# Designing a minibinder for HypA

The target is the bacterial hydrogenase maturation factor HypA.

Target sequence: MHELSIATGLVETAVRSAVANGASRVLRVNVRIGSLSGVEPEALSFCFPIAARETVCEGAELHLDMIPAAGTCPKCGARSEVRDLLVPCPGCGEWPLSVEGGREMQLESLEVT

Starting binder sequence: NPNPIEEFSYPKGGRIPFVYLSEETTRAELEDTRAKTISGENPFAKPDAALARIDALLAAKDQ

This is the structural model for those sequences.
């Protein structure tokens, strides 16, 4: 299960960092997820509590910051947020857009006690 | 990549940010991070290791 493997890795990193910093519990895990990463946020949110069981992350809130990609039209230069590679230029209809970013999948921060 | 490169040290409680330093990190970002580590503004868990990593990345850009 792709999202379960992702959740397991996030929890492992969060636990290691929390322990290294002398924290007793993780209250929230903040994650940056690119809109083009292929990660389903609802699936990841479902898998996270499963991966967090019996760790200092148990019961922690998962917060996902969904980061859109930036698209640039090669014809007219218009810039837009891209959430789907099949979306044409909103200004002139040209397709495909030049796309940057949107593939993030990384821990941003933890809230701990 | 869910694994951070560098992480901040906190004595207890609060927020632990994750910092990602790689060959793709710009010189400006590396130099800013370096200055903030020396000043204590960035309280990395292992500041000497963080400085060594930053210096290695800066040296690689000069090649």
């Amino acid at each position: 299960m792709h999202e379960l493997s992702i959740a397991t890795g996030l929890v492992e990193t969060a636990v290691r960092s929390a322990v290294a910093n002398g924290a007793s519990r993780v209250l929230r895990v903040n994650v940056r997820i690119g809109s083009l990463s292929g990660v389903e946020p609802e699936a990841l949110s479902f898998c996270f509590p499963i991966a967090a069981r019996e760790t200092v992350c148990e019961g922690a809130e998962l917060h996902l910051d969904m980061i859109p990609a930036a698209g640039t039209c090669p014809k007219c230069g218009a810039r837009s947020e891209v959430r789907d590679l099949l979306v044409p230029c909103p200004g002139c209809g040209e397709w495909p857009l030049s796309v940057e970013g949107g593939r993030e999948m990384q821990l941003e921060s933890l809230e701990v006690t | 990549n869910p694994n951070p490169i560098e992480e901040f040290s906190y004595p207890k409680g609060g927020r632990i940010p994750f910092v990602y330093l790689s060959e793709e990190t710009t010189r400006a970002e590396l130099e800013d991070t370096r200055a903030k580590t020396i000043s204590g503004e960035n309280p990395f868990a292992k500041p000497d290791a963080a400085l060594a990593r930053i210096d290695a990345l800066l040296a690689a850009k000069d090649q």

All structures and outcomes here are computed predictions, untested by experiment.

## 1. A59E

Binder A59 lies in the second helix and has no assignable contacts, since the starting binder lacks a reliable placement on HypA. If we swap in A59E, does the predicted hold change?

Prediction: Not really. Placement stays uncertain, and the starting binder remains the parent sequence, the best so far.

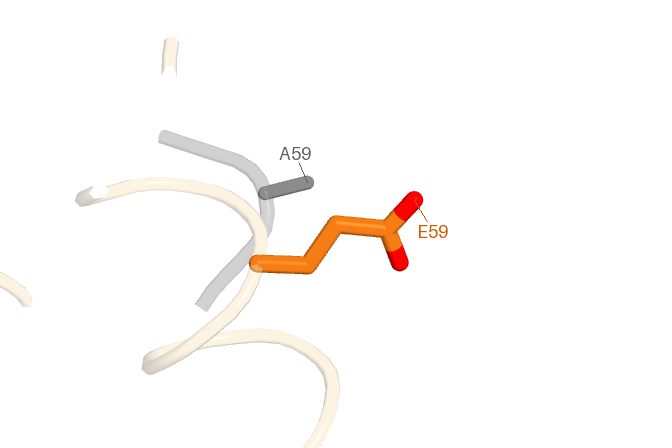
A59E, with no target residue near enough to draw; close-ups show old side chains in gray, new ones in orange and target residues in blue. Only one of the repeated predictions is pictured each time, with dashes for its possible hydrogen bonds; only those that persist from model to model count as bonds in the text.

## 2. R15P/I16V

Both positions lie in the binder's second strand, without established contacts. Is R15P/I16V expected to bind worse?

Prediction: Yes, worse, still with no dependable placement. Proline lacks a backbone NH and may disrupt the strand, but the mutations' effects cannot be separated.

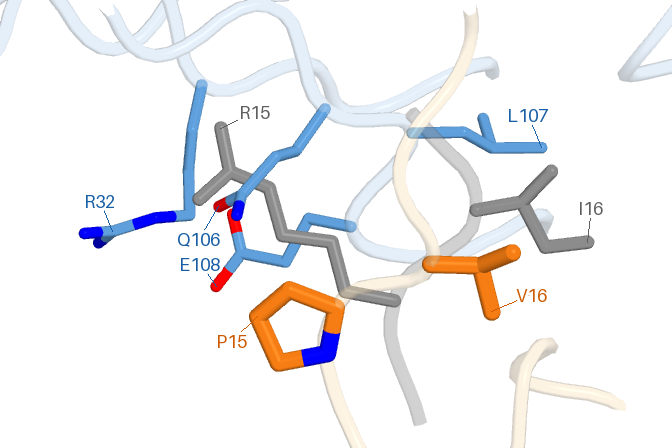
R15P/I16V with target R32, Q106, L107 and E108.

## 3. F18T

Binder F18, also in the second strand, has no defined partner. How does F18T fare against the parent sequence?

Prediction: It fares worse. With neither reliably docked, contacts cannot explain the difference.

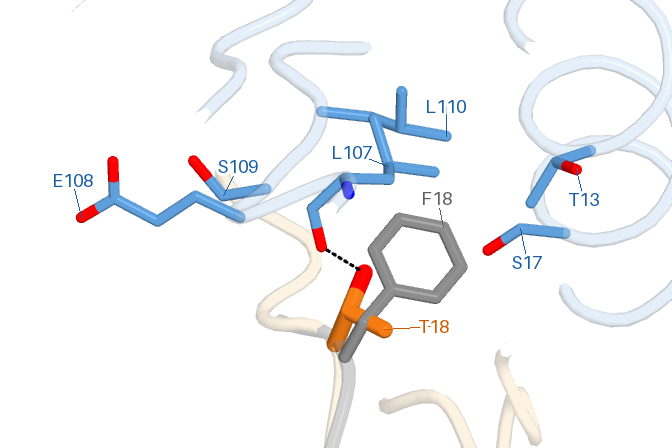
F18T with target T13, S17 and L107 through L110.

## 4. P11A

P11 sits in the binder's first strand, its contacts unresolved. Does swapping in P11A alter the modelled hold?

Prediction: Yes, it holds on better and becomes the parent sequence. The binder now docks in a defined way, with A11 resting against target N21 and hydrogen bonding to it through the backbone. Removing proline's ring probably frees the backbone for this interaction.

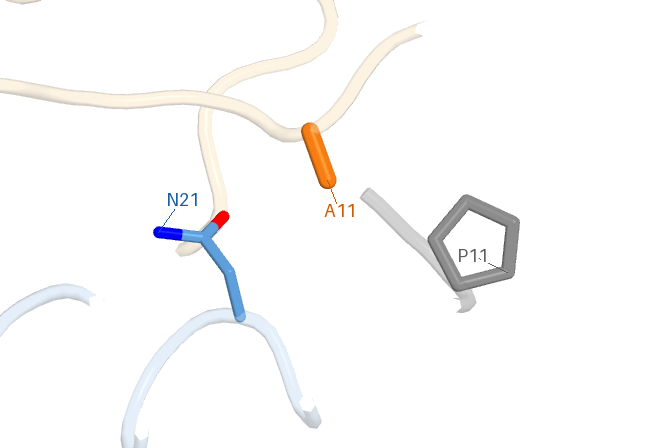
P11A with target N21.

## 5. R15A/I16V

Binder R15 lies against target S109. Binder I16 contacts target N21, L110 and V112, and pairs backbones with L110. Is R15A/I16V predicted to bind worse?

Prediction: Yes, far worse, and the defined docking disappears. Shortening both side chains may leave the strand pairing poorly supported.

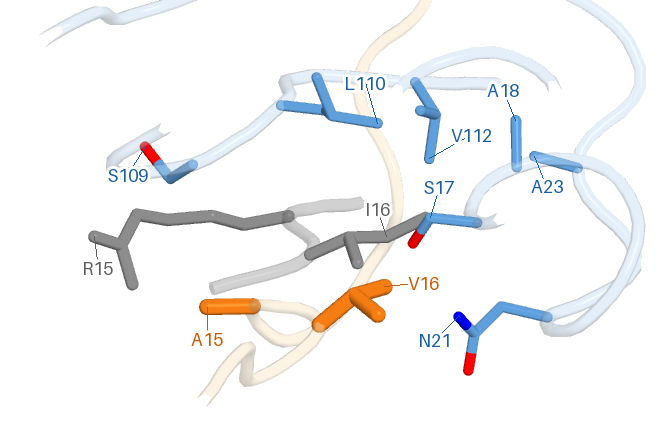
R15A/I16V with target residues including N21, S109, L110 and V112.

## 6. I16A

Binder I16 bridges the target's helix, at N21, and its strand, at L110 and V112. How does I16A alone compare with the parent sequence?

Prediction: It fares far worse, with no trustworthy placement. Alanine is probably too small to fill this largely hydrophobic space.

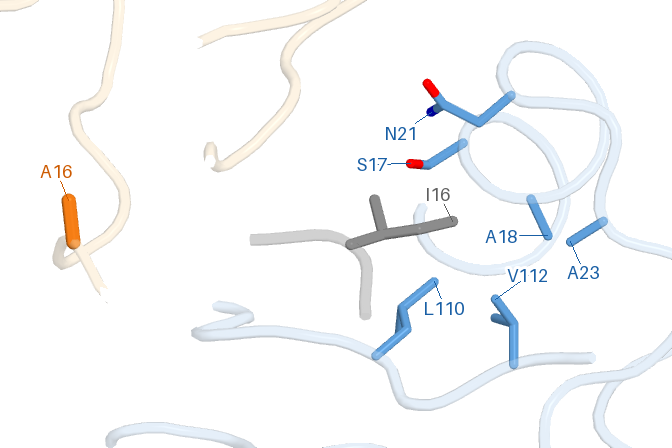
I16A with target residues including A18, N21, L110 and V112.

## 7. Y20R

Y20, in the binder's second strand, leans on target Q106 and L107 and hydrogen bonds to the L107 backbone. With Y20R, is the computed hold any different?

Prediction: Yes, it loses hold, and its position becomes uncertain. Flexible, charged arginine may be a poor substitute for the ring and its hydroxyl.

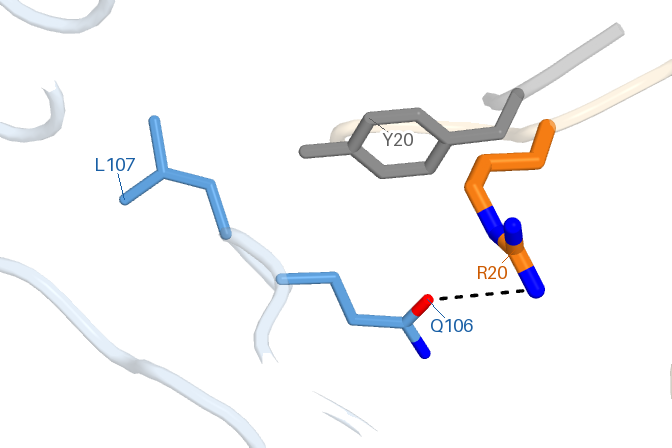
Y20R with target Q106 and L107.

## 8. Y10E/F18A

Y10, in the binder's first strand, grazes target N21. Binder F18 contacts target S17 and L107 through L110, pairing backbones with E108. Should we expect Y10E/F18A to bind worse?

Prediction: Yes, far worse, without a settled binding mode. Losing the broad packing of F18 is a plausible cause, though Y10E may contribute.

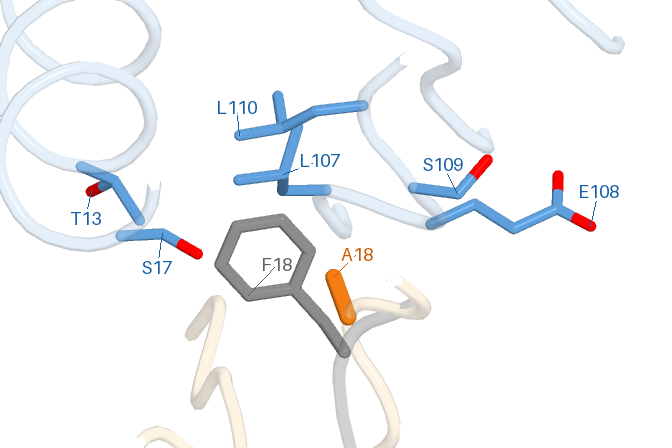
F18A with target T13, S17 and L107 through L110.

## 9. R15G

Binder R15 has target S109 as its packing partner. How does R15G fare relative to the parent sequence?

Prediction: It fares far worse and no longer docks reliably. Besides removing the side chain, glycine may loosen the strand that pairs with HypA.

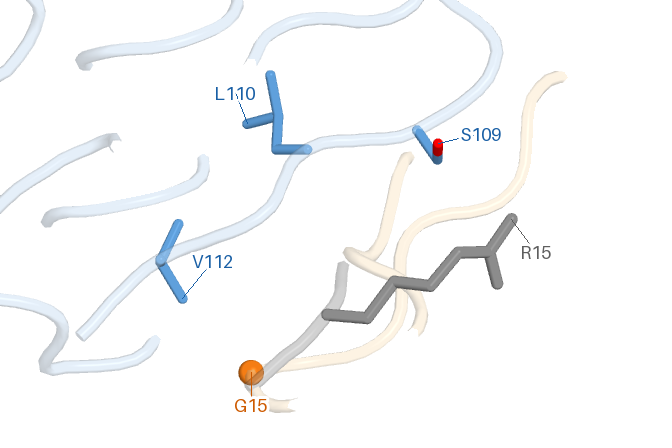
R15G with target S109, L110 and V112.

## 10. Y10E

Binder Y10 only brushes target N21. If we introduce Y10E alone, does the predicted hold change?

Prediction: Yes, it loses hold. E10 still skims N21, but the binder shifts, losing its E7 salt bridge to target R16 and its S9 hydrogen bonds to target S17 and N21. Tyrosine may therefore help position the first strand.

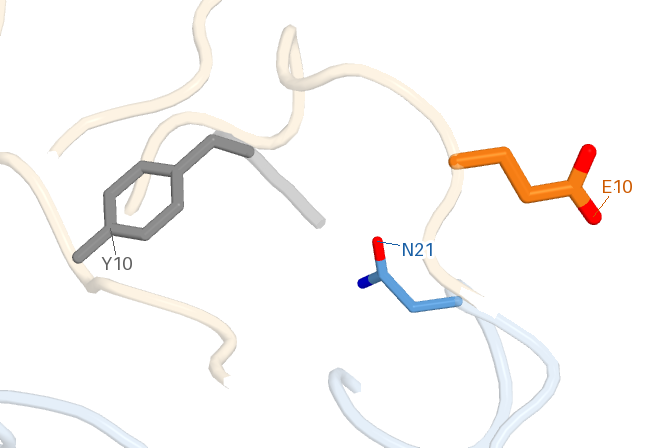
Y10E with target N21.

## 11. Y10F/Y20F

Binder Y10 lightly touches target N21, while binder Y20 meets target Q106 and hydrogen bonds to the L107 backbone. Is Y10F/Y20F, which removes both hydroxyls, expected to bind worse?

Prediction: Yes, far worse, with no clear placement. Losing the Y20 hydrogen bond is a likely factor, but neither mutation is tested alone.

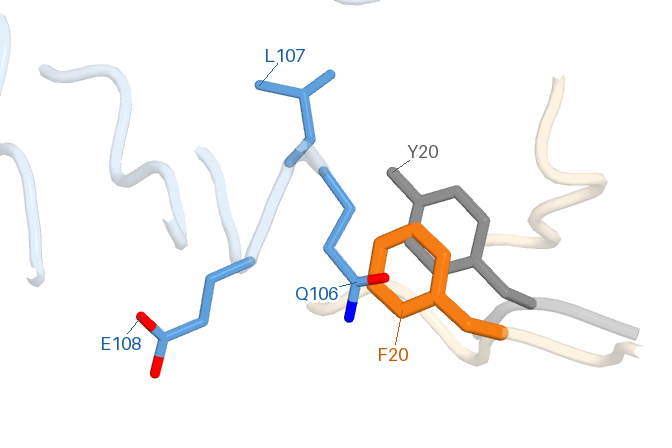
Y20F with target Q106, L107 and E108.

## 12. I16F

Binder I16 nestles among target N21, L110 and V112. How does the bulkier I16F compare with the parent sequence?

Prediction: It fares worse, and docking becomes unreliable. Together with I16A, this suggests that size and shape matter here as well as hydrophobicity.

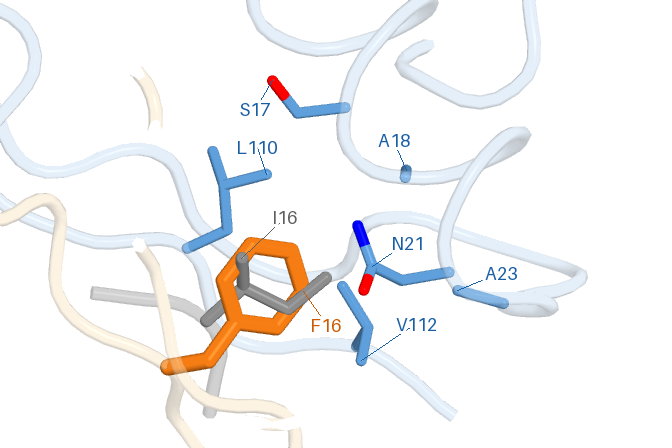
I16F with target residues including A18, N21, L110 and V112.

## 13. I16L/F18V

Binder I16 and F18 both touch target L110 and reach the target helix at N21 and S17, respectively. Does I16L/F18V change the modelled hold?

Prediction: Yes, it holds far less well and has no definite position. Both residues stay hydrophobic, so altered shape at either or both sites probably spoils the fit.

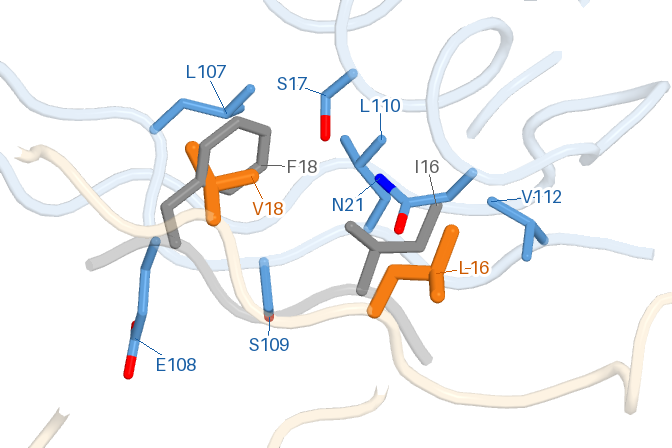
I16L/F18V with target residues including S17, N21, L107, L110 and V112.

## 14. A11P/N42D

Binder A11 touches and hydrogen bonds to target N21; N42, in a binder loop, makes no consistent target contact. Is A11P/N42D predicted to bind worse?

Prediction: Yes, worse, and placement is uncertain again. Design 4 points to the restored proline as the likely cause, though an effect of N42D cannot be excluded.

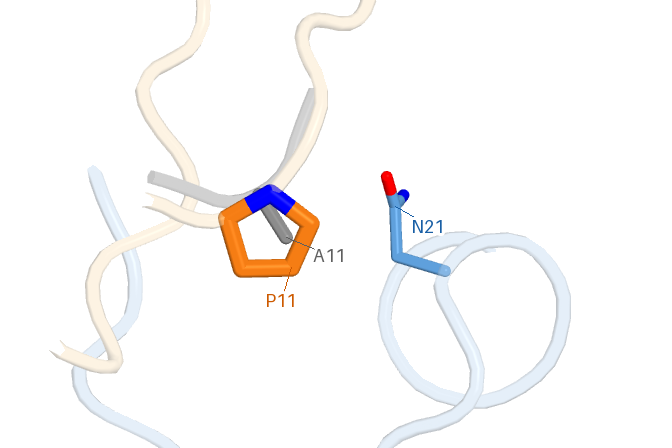
A11P with target N21.

## 15. P17Y/A45P

P17, in the binder's second strand, grazes target E108 and S109. A45, in a binder loop, rests on target A20. How does P17Y/A45P fare against the parent sequence?

Prediction: It fares far better and becomes the parent sequence. Y17 only brushes target E108, and P45 lies against target N21. Binder R15 gains a hydrogen bond to target S109, plus packing and a salt bridge with target E111, while binder F18 loses its packing and backbone bond with E108. Replacing P17 may let the strand settle differently, and P45 may stiffen the loop, but neither can be credited alone.

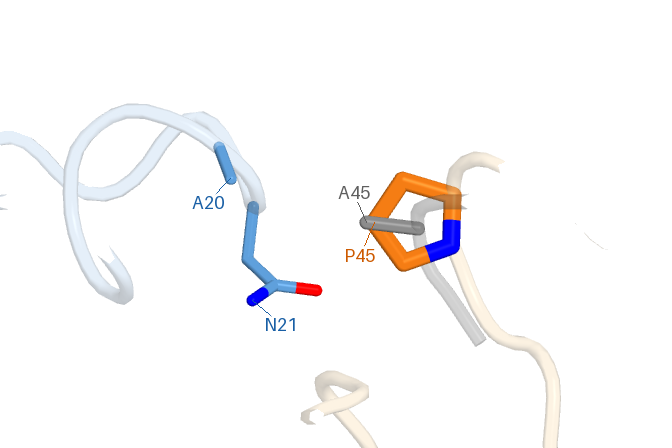
A45P with target A20 and N21.

## 16. F18K

Binder F18 now sits against target S17, L107, S109 and L110. If we swap in F18K, does the predicted hold differ?

Prediction: Yes, it holds far less well. K18 hydrogen bonds to target S17, contacts L107 and E108, and restores backbone pairing with E108. However, binder E7, S9 and P45 lose their contacts with target T13, S17 and N21, respectively. The new polar bonds apparently cannot replace aromatic packing beside the leucines.

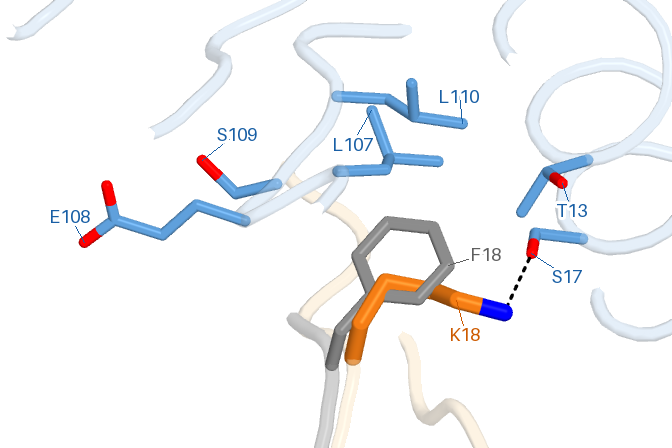
F18K with target T13, S17 and L107 through L110.

## What HypA wants from a binder

The best overall is design 15, which carries P11A/P17Y/A45P and is predicted to bind far better than the start.

Final sequence: NPNPIEEFSYAKGGRIYFVYLSEETTRAELEDTRAKTISGENPFPKPDAALARIDALLAAKDQ

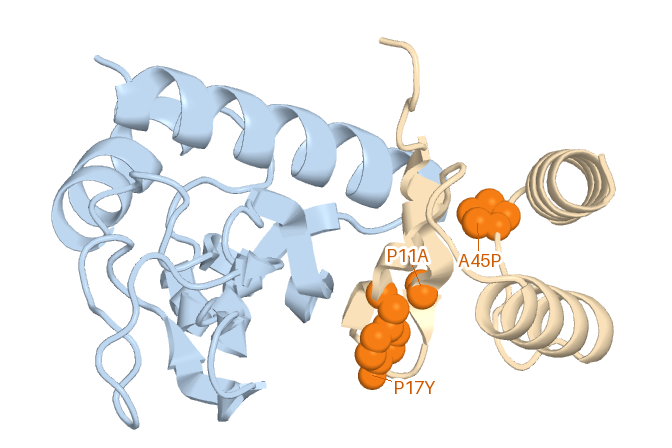
The final complex, with the target pale blue, the binder pale orange and the side chains changed by P11A/P17Y/A45P as orange spheres.

The predictions favor a binder that pairs with HypA's strand, through backbone bonds from binder G14 and I16 to target V112 and L110. Along this stretch of the binder, they prefer arginine at 15 to reach target E111, isoleucine at 16 and phenylalanine at 18 to pack between the target's helix and strand, and tyrosine at 20 to bond with the target L107 backbone.

Against the target helix, they favor binder E7 opposite target R16, binder S9 bonding to target S17 and N21, and alanine at 11 beside N21, with binder Y10 retained as probable support. Binder Y17 and P45 are favored as a pair.

They disfavor proline at binder position 11, glycine at 15, much smaller or bulkier residues at 16, and the polar or charged replacements tried at 10, 18 and 20.